# Fitting a nanobody to a minor tail protein

A tryptophan, set in an acidic helix beside threonine-bearing strands, distinguished this site on the target, a minor tail protein.

Target sequence: MTTVTATVHDISGRPDDSHWTFSSDLREQDGVIITPRVVRVKPFNGELALTLPPGPVRVTHRQDRWLIDVPEEDSDLWDLIEAATD

Starting nanobody: EVQLVESGGGLVQPGGSLRLSCAASGFTFSFYRMSWVRQAPGKGLEWIGRISSYGSTKYNPSLKSLVTISRDNSKNTLYLQMNSLRAEDTATYYCARILGYYHENLDIWGQGTTVTVSS

Backbone model:
Amino acid sequence: MTTVTATVHDISGRPDDSHWTFSSDLREQDGVIITPRVVRVKPFNGELALTLPPGPVRVTHRQDRWLIDVPEEDSDLWDLIEAATD
Amino acid sequence: EVQLVESGGGLVQPGGSLRLSCAASGFTFSFYRMSWVRQAPGKGLEWIGRISSYGSTKYNPSLKSLVTISRDNSKNTLYLQMNSLRAEDTATYYCARILGYYHENLDIWGQGTTVTVSS
């Protein structure tokens, strides 16, 4: 399990505590489809932290969507998003 | 209550090296991206670089070969290593806290520490 953190602020510099959605697909195993797991979290005073399993995770916040690759080492979420967009 | 305090400035000979420190207090340091900025006497602010909460760095391309930014989250401390210093590196050096994704969005600044490069 990897700890992932970020700070989240709006264009005015105010904390943005609207929720984030993280979803990961578990693998198909021997004809069984394991349903995706969905985690919804809200920042607290603009500070976001959660634990995620390593591997691909879909991230949704407001109108933005990303597919990130969560490493084993604890990470800055914005670094993972930057890596996913380039 | 939120505070950044730079230290480690002083007089250095050309070609020398210096390590600056920035002590953070009053906030959860490990959540925040951090930046170093400098200002030469009579000049504008020059961005040096930033470090993400877990150590990923980006630098001003003109300074990339001269500086290294690091942090120790267990000590709430940000560092700037400078090598091969020249007279033009004489400046006041500031650390600053970045809000969110955009590294231009700096809300809290230290008082600065002065580095003078002179023979």

All structures and outcomes below were predicted by computation, and none was measured in an experiment. Numbering is sequential along each chain, and residues belong to the binder unless assigned to the target.

At the start, Tyr101 lay against target Trp78 and Glu82. Arg33 formed salt bridges with target Asp76, Asp79 and Glu82, while Phe31 and Tyr32 rested on the strands.

## 1. Y54F and Y102G

The Y54F/Y102G mutant, modelled with the target, appeared to bind more strongly than the starting design. Without its hydroxyl, the CDR2 ring at position 54 kept target Thr5, Asp74 and Ser75 but left Asp76. Position 102 in CDR3 made no lasting contact in either form. These contacts did not readily explain the gain. Both substitutions were carried forward.

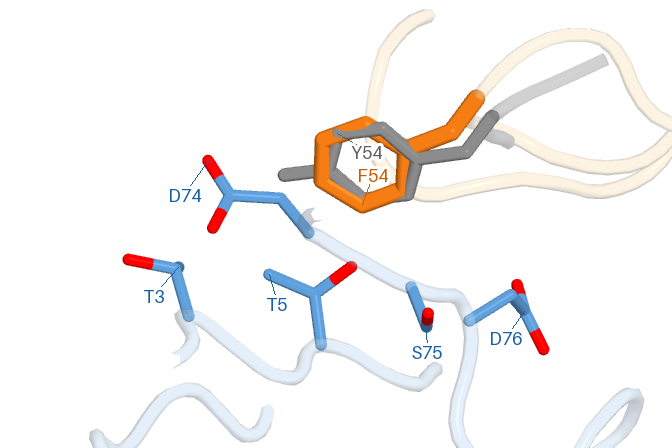
Y54F, with the old side chain gray, the new one orange, and target residues including Thr5, Asp74, Ser75 and Asp76 blue. Here and below, any dashes link polar atoms that lie close in one sampled model; only those that persist from model to model count as bonds in the text.

## 2. Y32S and S52N

For Y32S with S52N, predicted affinity fell far below that of the best design so far. Tyr32 in CDR1 had covered target Thr7 and His9, and Ser52 in CDR2 had hydrogen-bonded to target Asp79. The mutant could not be placed reliably, so loss of the ring was only one possible cause.

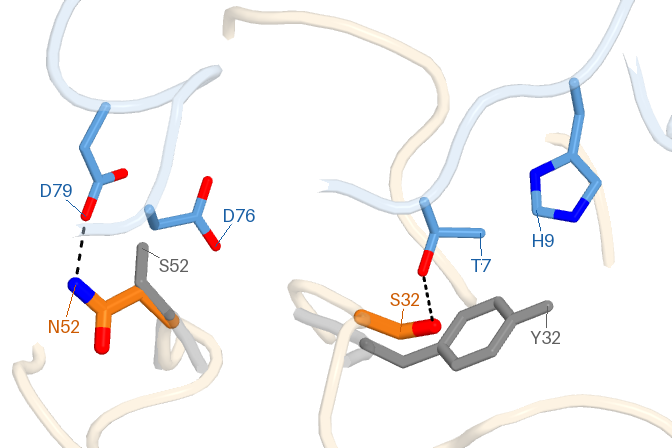
S52N and Y32S near target Thr7, His9, Asp76 and Asp79.

## 3. T28L and R50L

Against the best design so far, the T28L/R50L mutant lost heavily on computed affinity. Thr28 in CDR1 had hydrogen-bonded to target Glu47, and Arg50 in CDR2 had paired with target Asp79 and Glu82. No dependable complex emerged, perhaps because leucine offers carboxylates neither a hydrogen bond nor a countercharge.

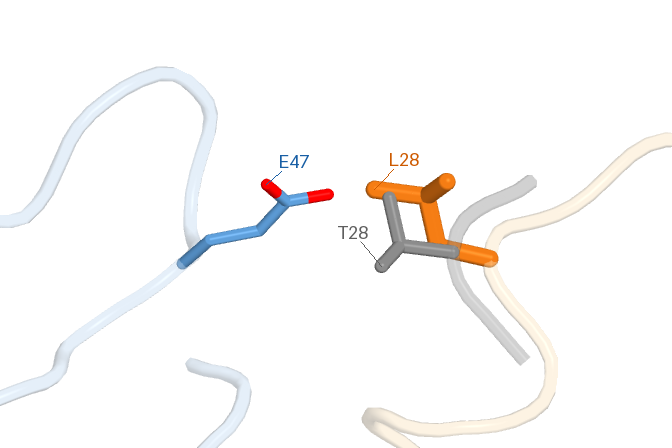
T28L beside target Glu47.

## 4. S56R and Y101R

S56R and Y101R together were expected to strengthen binding. Tyr101, which by now lay on target His9 and Ile11, gave way to an arginine that ran along target Trp78 and Glu82 and hydrogen-bonded to Thr85. Position 56 only grazed target Asp79, before and after. Elsewhere, Arg33 regained a salt bridge to target Asp76, lost in mutant 1, and the Gly102 backbone bonded to target Glu82. Added positive charge plausibly suited the acidic helix, although neither substitution was tested alone. This became the best design so far.

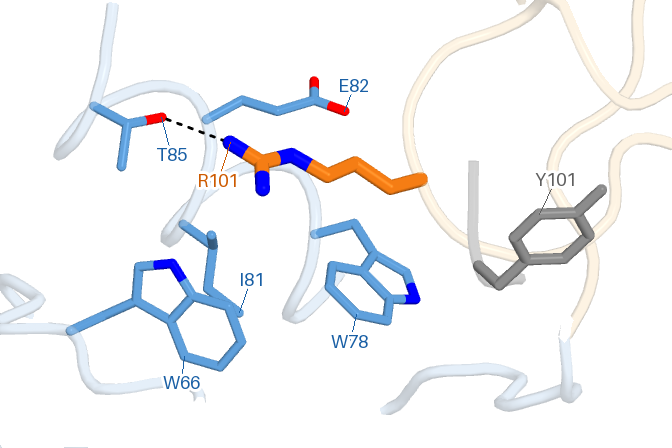
Y101R near target Trp78, Ile81, Glu82 and Thr85, with the old binder superimposed on the new pose.

## 5. F31Y and G100A

F31Y with G100A left the modelled hold on the target much looser. Phe31 had touched target Thr5, Glu47 and Ala49, and tyrosine kept only the last two. Gly100 had brushed target Thr7 and Trp78, whereas alanine found no steady partner. Arg101 also left target Glu82, suggesting that even small additions could shift neighbouring contacts.

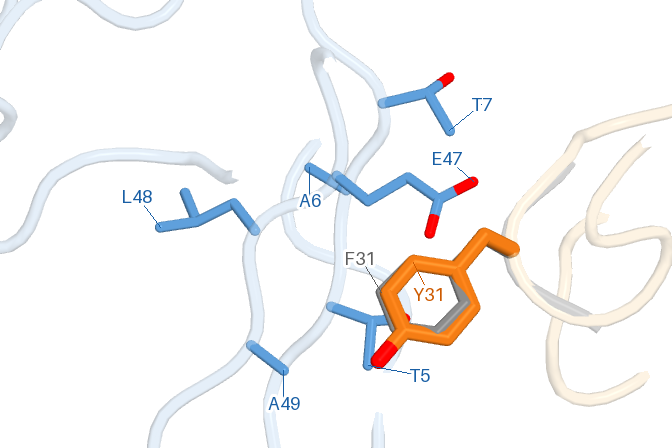
F31Y beside target Thr5, Glu47 and Ala49.

## 6. S53L and G100H

In the modelled complex, the S53L/G100H mutant seemed a far weaker binder. Ser53 had hydrogen-bonded to target Thr5 and Asp76; leucine leaned on both but bonded only through its backbone, to the aspartate. His100 gained a backbone hydrogen bond with target His9 and touched Trp78, while Arg101 lost target Trp78, Glu82 and Thr85. The new contacts apparently did not repay the old.

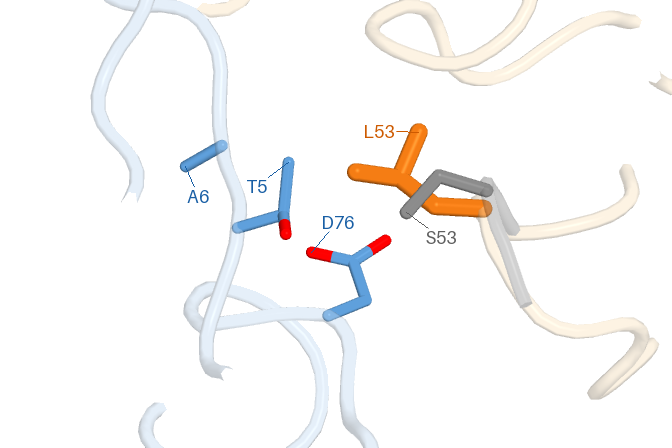
S53L beside target Thr5, Ala6 and Asp76.

## 7. S53L and G100S

Pairing S53L with G100S brought a steep decline in predicted affinity from the best design so far. Leu53 behaved as before, and Ser100 bonded to the backbone of target His9. Phe54 lost target Thr5, and Arg101 lost target Glu82 and Thr85. The repeat cast suspicion on a greasy leucine in a polar spot, without isolating it.

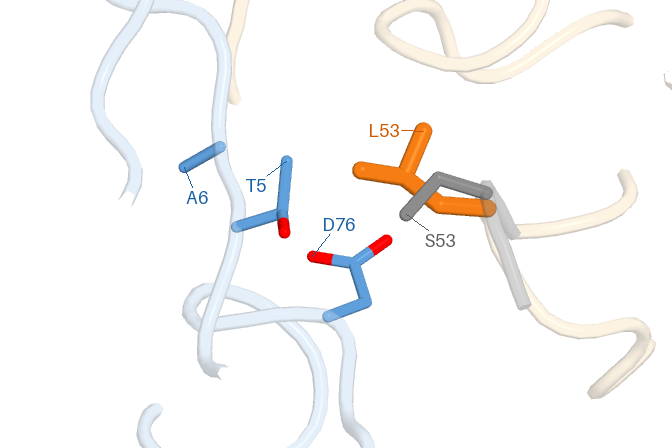
S53L in this mutant, with target Thr5, Ala6 and Asp76.

## 8. R33H and R56E

The R33H/R56E mutant trailed the best design so far by a wide margin in computed affinity. Arg33 had bridged three target carboxylates and touched target Trp78, while Arg56 had skirted target Asp79. No trustworthy pose was found. A shorter, mostly neutral histidine and an added acid probably matched this negative surface poorly.

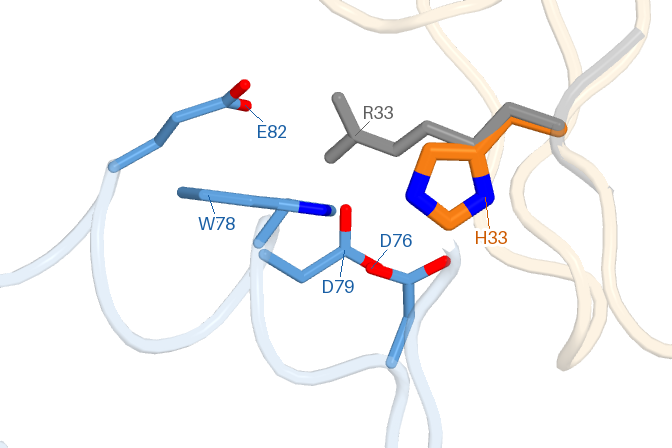
R33H among target Asp76, Trp78, Asp79 and Glu82, with the mutant superimposed on the earlier design's pose.

## 9. F31R and G100H

The expectation for F31R with G100H was greatly weakened binding. Arg31 exchanged the ring's broad strand contact for a salt bridge to target Glu47, and His100 again reached target His9 and Trp78. On the helix, however, Arg33 lost its bridge to target Asp76, Ser52 left that residue, and Arg101 left target Glu82.

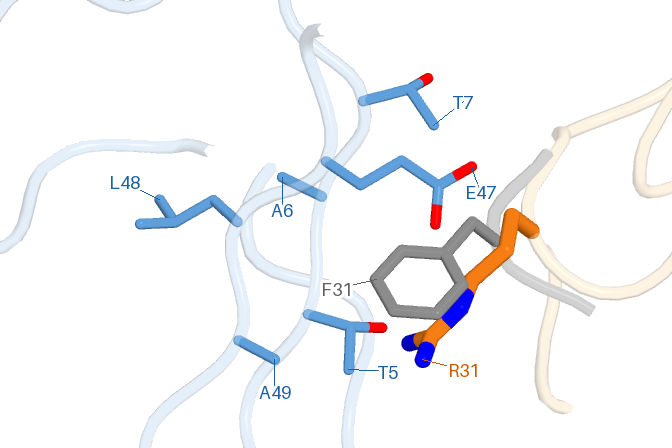
F31R beside target Thr5, Glu47 and Ala49.

## 10. Y32E, R33Y and F54L

Y32E, R33Y and F54L made the predicted grip far looser. They removed the ring over target Thr7 and His9, the charge facing the acidic helix, and the ring against target Thr5, Asp74 and Ser75. The mutant's placement was uncertain, and any of these losses could have mattered.

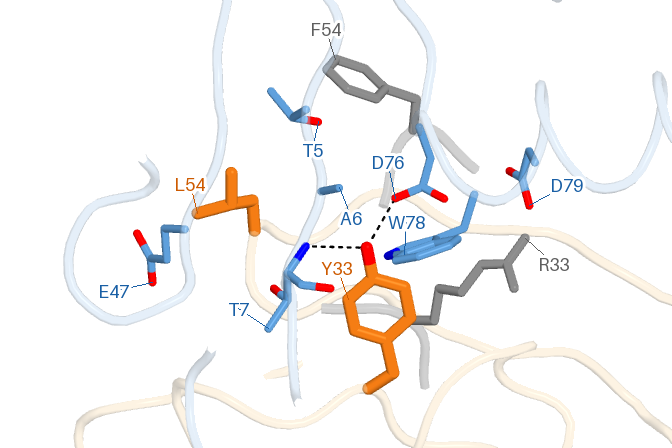
R33Y and F54L near target Thr5, Asp76, Trp78 and Asp79.

## 11. F31R and I98G

Modelled on the target, the F31R/I98G mutant looked much the weaker binder. Arg31 again paired with target Glu47, while position 98 only skimmed target Thr7 in either form. Tyr32 gained a hydrogen bond to target Glu47 as Thr28 lost one, and Arg101 and Gly102 let go of target Glu82. Both Arg31 mutants thus suggested that a salt bridge was a poor replacement for aromatic packing here.

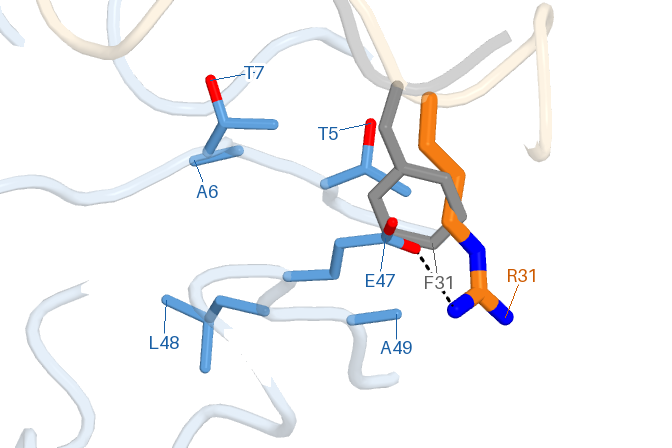
F31R with target Thr5, Thr7, Glu47 and Ala49.

## 12. R33Y, S53G and G100P

With R33Y, S53G and G100P, computed affinity dropped sharply. Tyr33 touched target Asp76 and hydrogen-bonded to Asp79 but could form no salt bridges. Gly53 offered only a backbone bond to target Asp76. Pro100 nestled against target Thr7, Val8, His9 and Trp78, while Leu99 lost target His9 and Arg101 lost target Glu82. The extra packing may have been worth less than the missing charge.

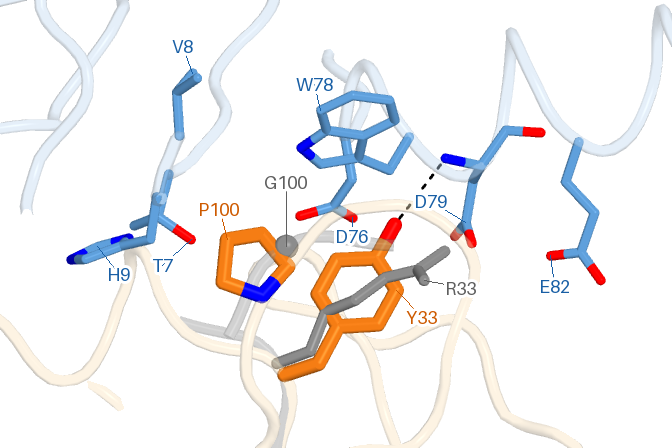
R33Y and G100P among target Thr7, His9, Asp76, Trp78 and Asp79.

## 13. Y32L and G100Q

Set against the best design so far, the Y32L/G100Q mutant lost badly on predicted affinity. Leu32 kept target Thr7 but, unlike tyrosine, missed His9. Gln100 bonded to the backbone of target His9 and touched Trp78, yet the same helix contacts disappeared as in mutant 9.

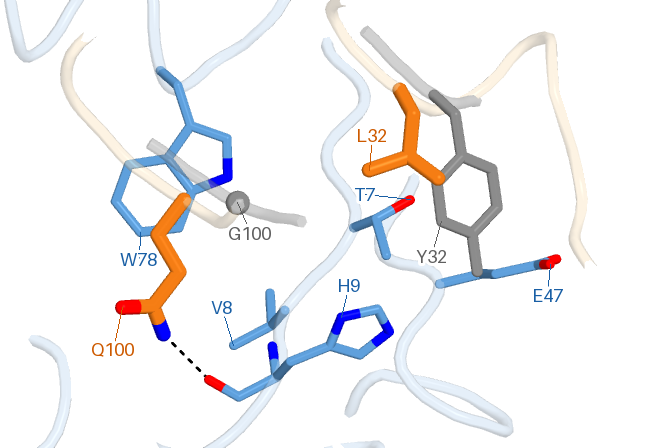
G100Q and Y32L near target Thr7, His9 and Trp78.

## 14. T28Y and R33K

T28Y with R33K was expected to weaken binding severely. Thr28 had bonded to target Glu47 and Arg33 to the three helix acids; the mutant gave no convincing pose. Lysine preserved the charge, so arginine's broad, multiply bonding guanidinium may have mattered, although the bulky Tyr28 could equally have been responsible.

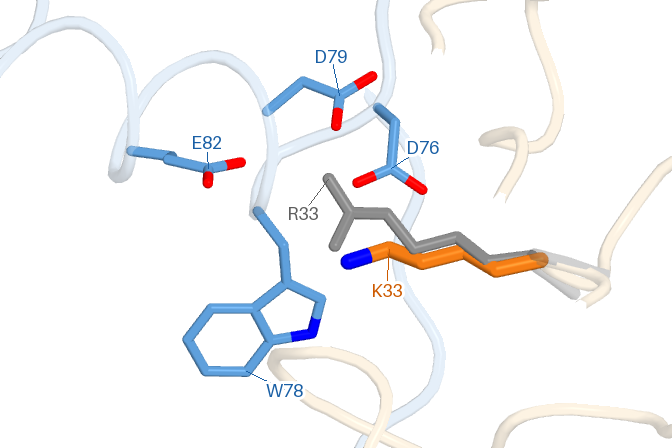
R33K among target Asp76, Trp78, Asp79 and Glu82.

## 15. L99Y and R101F

L99Y and R101F left the computed hold far looser. Leu99 had touched target His9 and Gly13, and tyrosine kept only the histidine. Phe101 lay on target Trp78, Ile81 and Glu82 but lacked arginine's bond to Thr85, and Ser52 left target Asp76. These modest changes did not fully explain so large a loss.

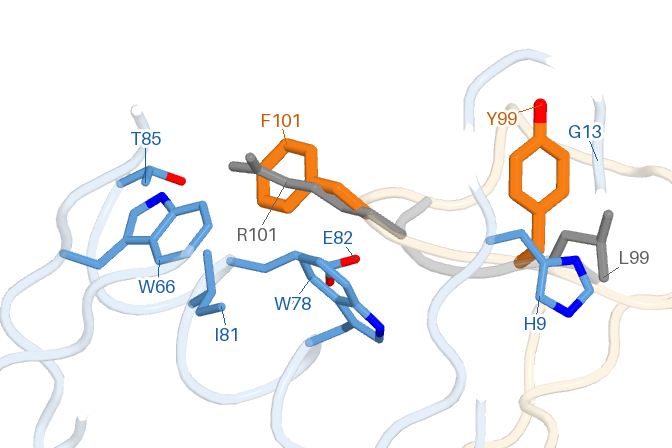
R101F and L99Y near target His9, Gly13, Trp78, Ile81 and Glu82.

## 16. S52E and R101W

The S52E/R101W mutant seemed, when modelled, to bind far more weakly. It had no reliable pose. Glutamate replaced a serine that had met target Asp76 and Asp79, so repulsion was plausible. Tryptophan might also have been too bulky for Arg101's place beside target Trp78.

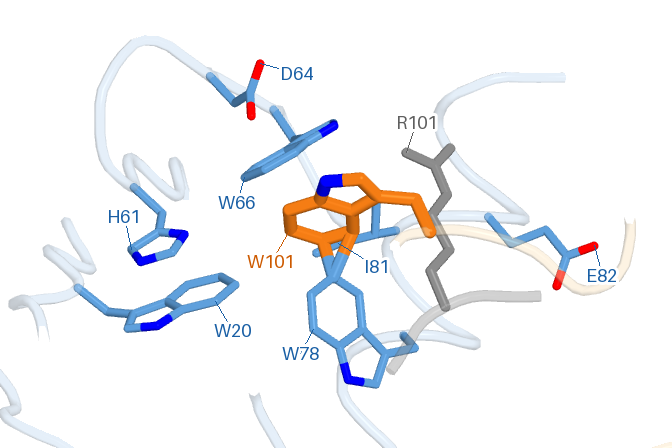
R101W near target Trp66, Trp78, Ile81 and Glu82.

## 17. Y32W, G100D and R101F

Y32W, G100D and R101F improved predicted affinity over the best design so far, still mutant 4. Trp32 preserved aromatic contact with target Thr7 and His9. Where glycine had hardly touched, Asp100 hydrogen-bonded to target Thr7 and His9 and to the backbone of Val8 and His9, and also rested against Trp78. Its short carboxylate plausibly suited the donors along this strand.

Phe101 gave up the bond to target Thr85 but covered Trp78, Ile81 and Glu82. Position 101 had lost that last contact in every earlier mutant at position 100. Ser52 left target Asp76, and Gly102 lost its bond to target Glu82. Since Phe101 had also appeared in mutant 15, it did not guarantee a gain, and credit belonged to the combination. All three substitutions were kept.

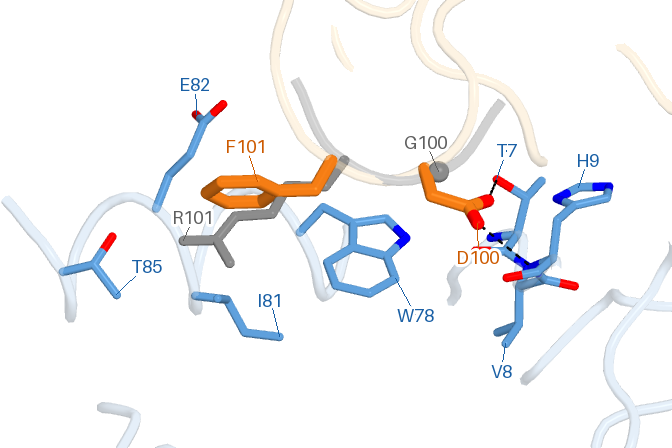
R101F and G100D among target Thr7, Val8, His9, Trp78, Ile81 and Glu82.

## The final design

Mutant 17 was the best overall and was predicted to bind far better than the start. It carried Y32W, Y54F, S56R, G100D, Y101F and Y102G.

Final sequence: EVQLVESGGGLVQPGGSLRLSCAASGFTFSFWRMSWVRQAPGKGLEWIGRISSFGRTKYNPSLKSLVTISRDNSKNTLYLQMNSLRAEDTATYYCARILDFGHENLDIWGQGTTVTVSS

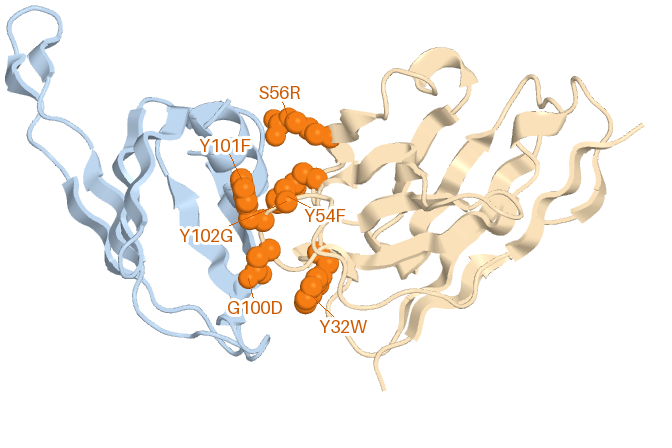
The final complex, with the target pale blue, the binder pale orange, and side chains that differ from the start as orange spheres.

## What the target wants from a binder

The predictions favored arginines facing the acids: Arg33 at target Asp76, Asp79 and Glu82, Arg50 at the latter two, and Arg56, which reached target Glu73 in the final model. Small hydrogen-bonding serines at 52 and 53 completed this polar patch.

Along the strands, they favored aromatic rings at 31, 32 and 54, with Thr28 bonding to target Glu47 and Leu99 resting on target His9. In CDR3, the preferred pairing was an aspartate at 100 bonded to the strand and a phenylalanine at 101 against target Trp78, accompanied by Trp32.

The predictions disfavored combinations that removed Arg33 or Arg50, put acids at 52 or 56, placed leucine at 53, or stripped the rings from 31 or 32. Because substitutions always came in groups, these preferences remain inferences. The most consistent was to keep hold of the helix: new strand contacts never paid off in the models when position 101 lost target Glu82.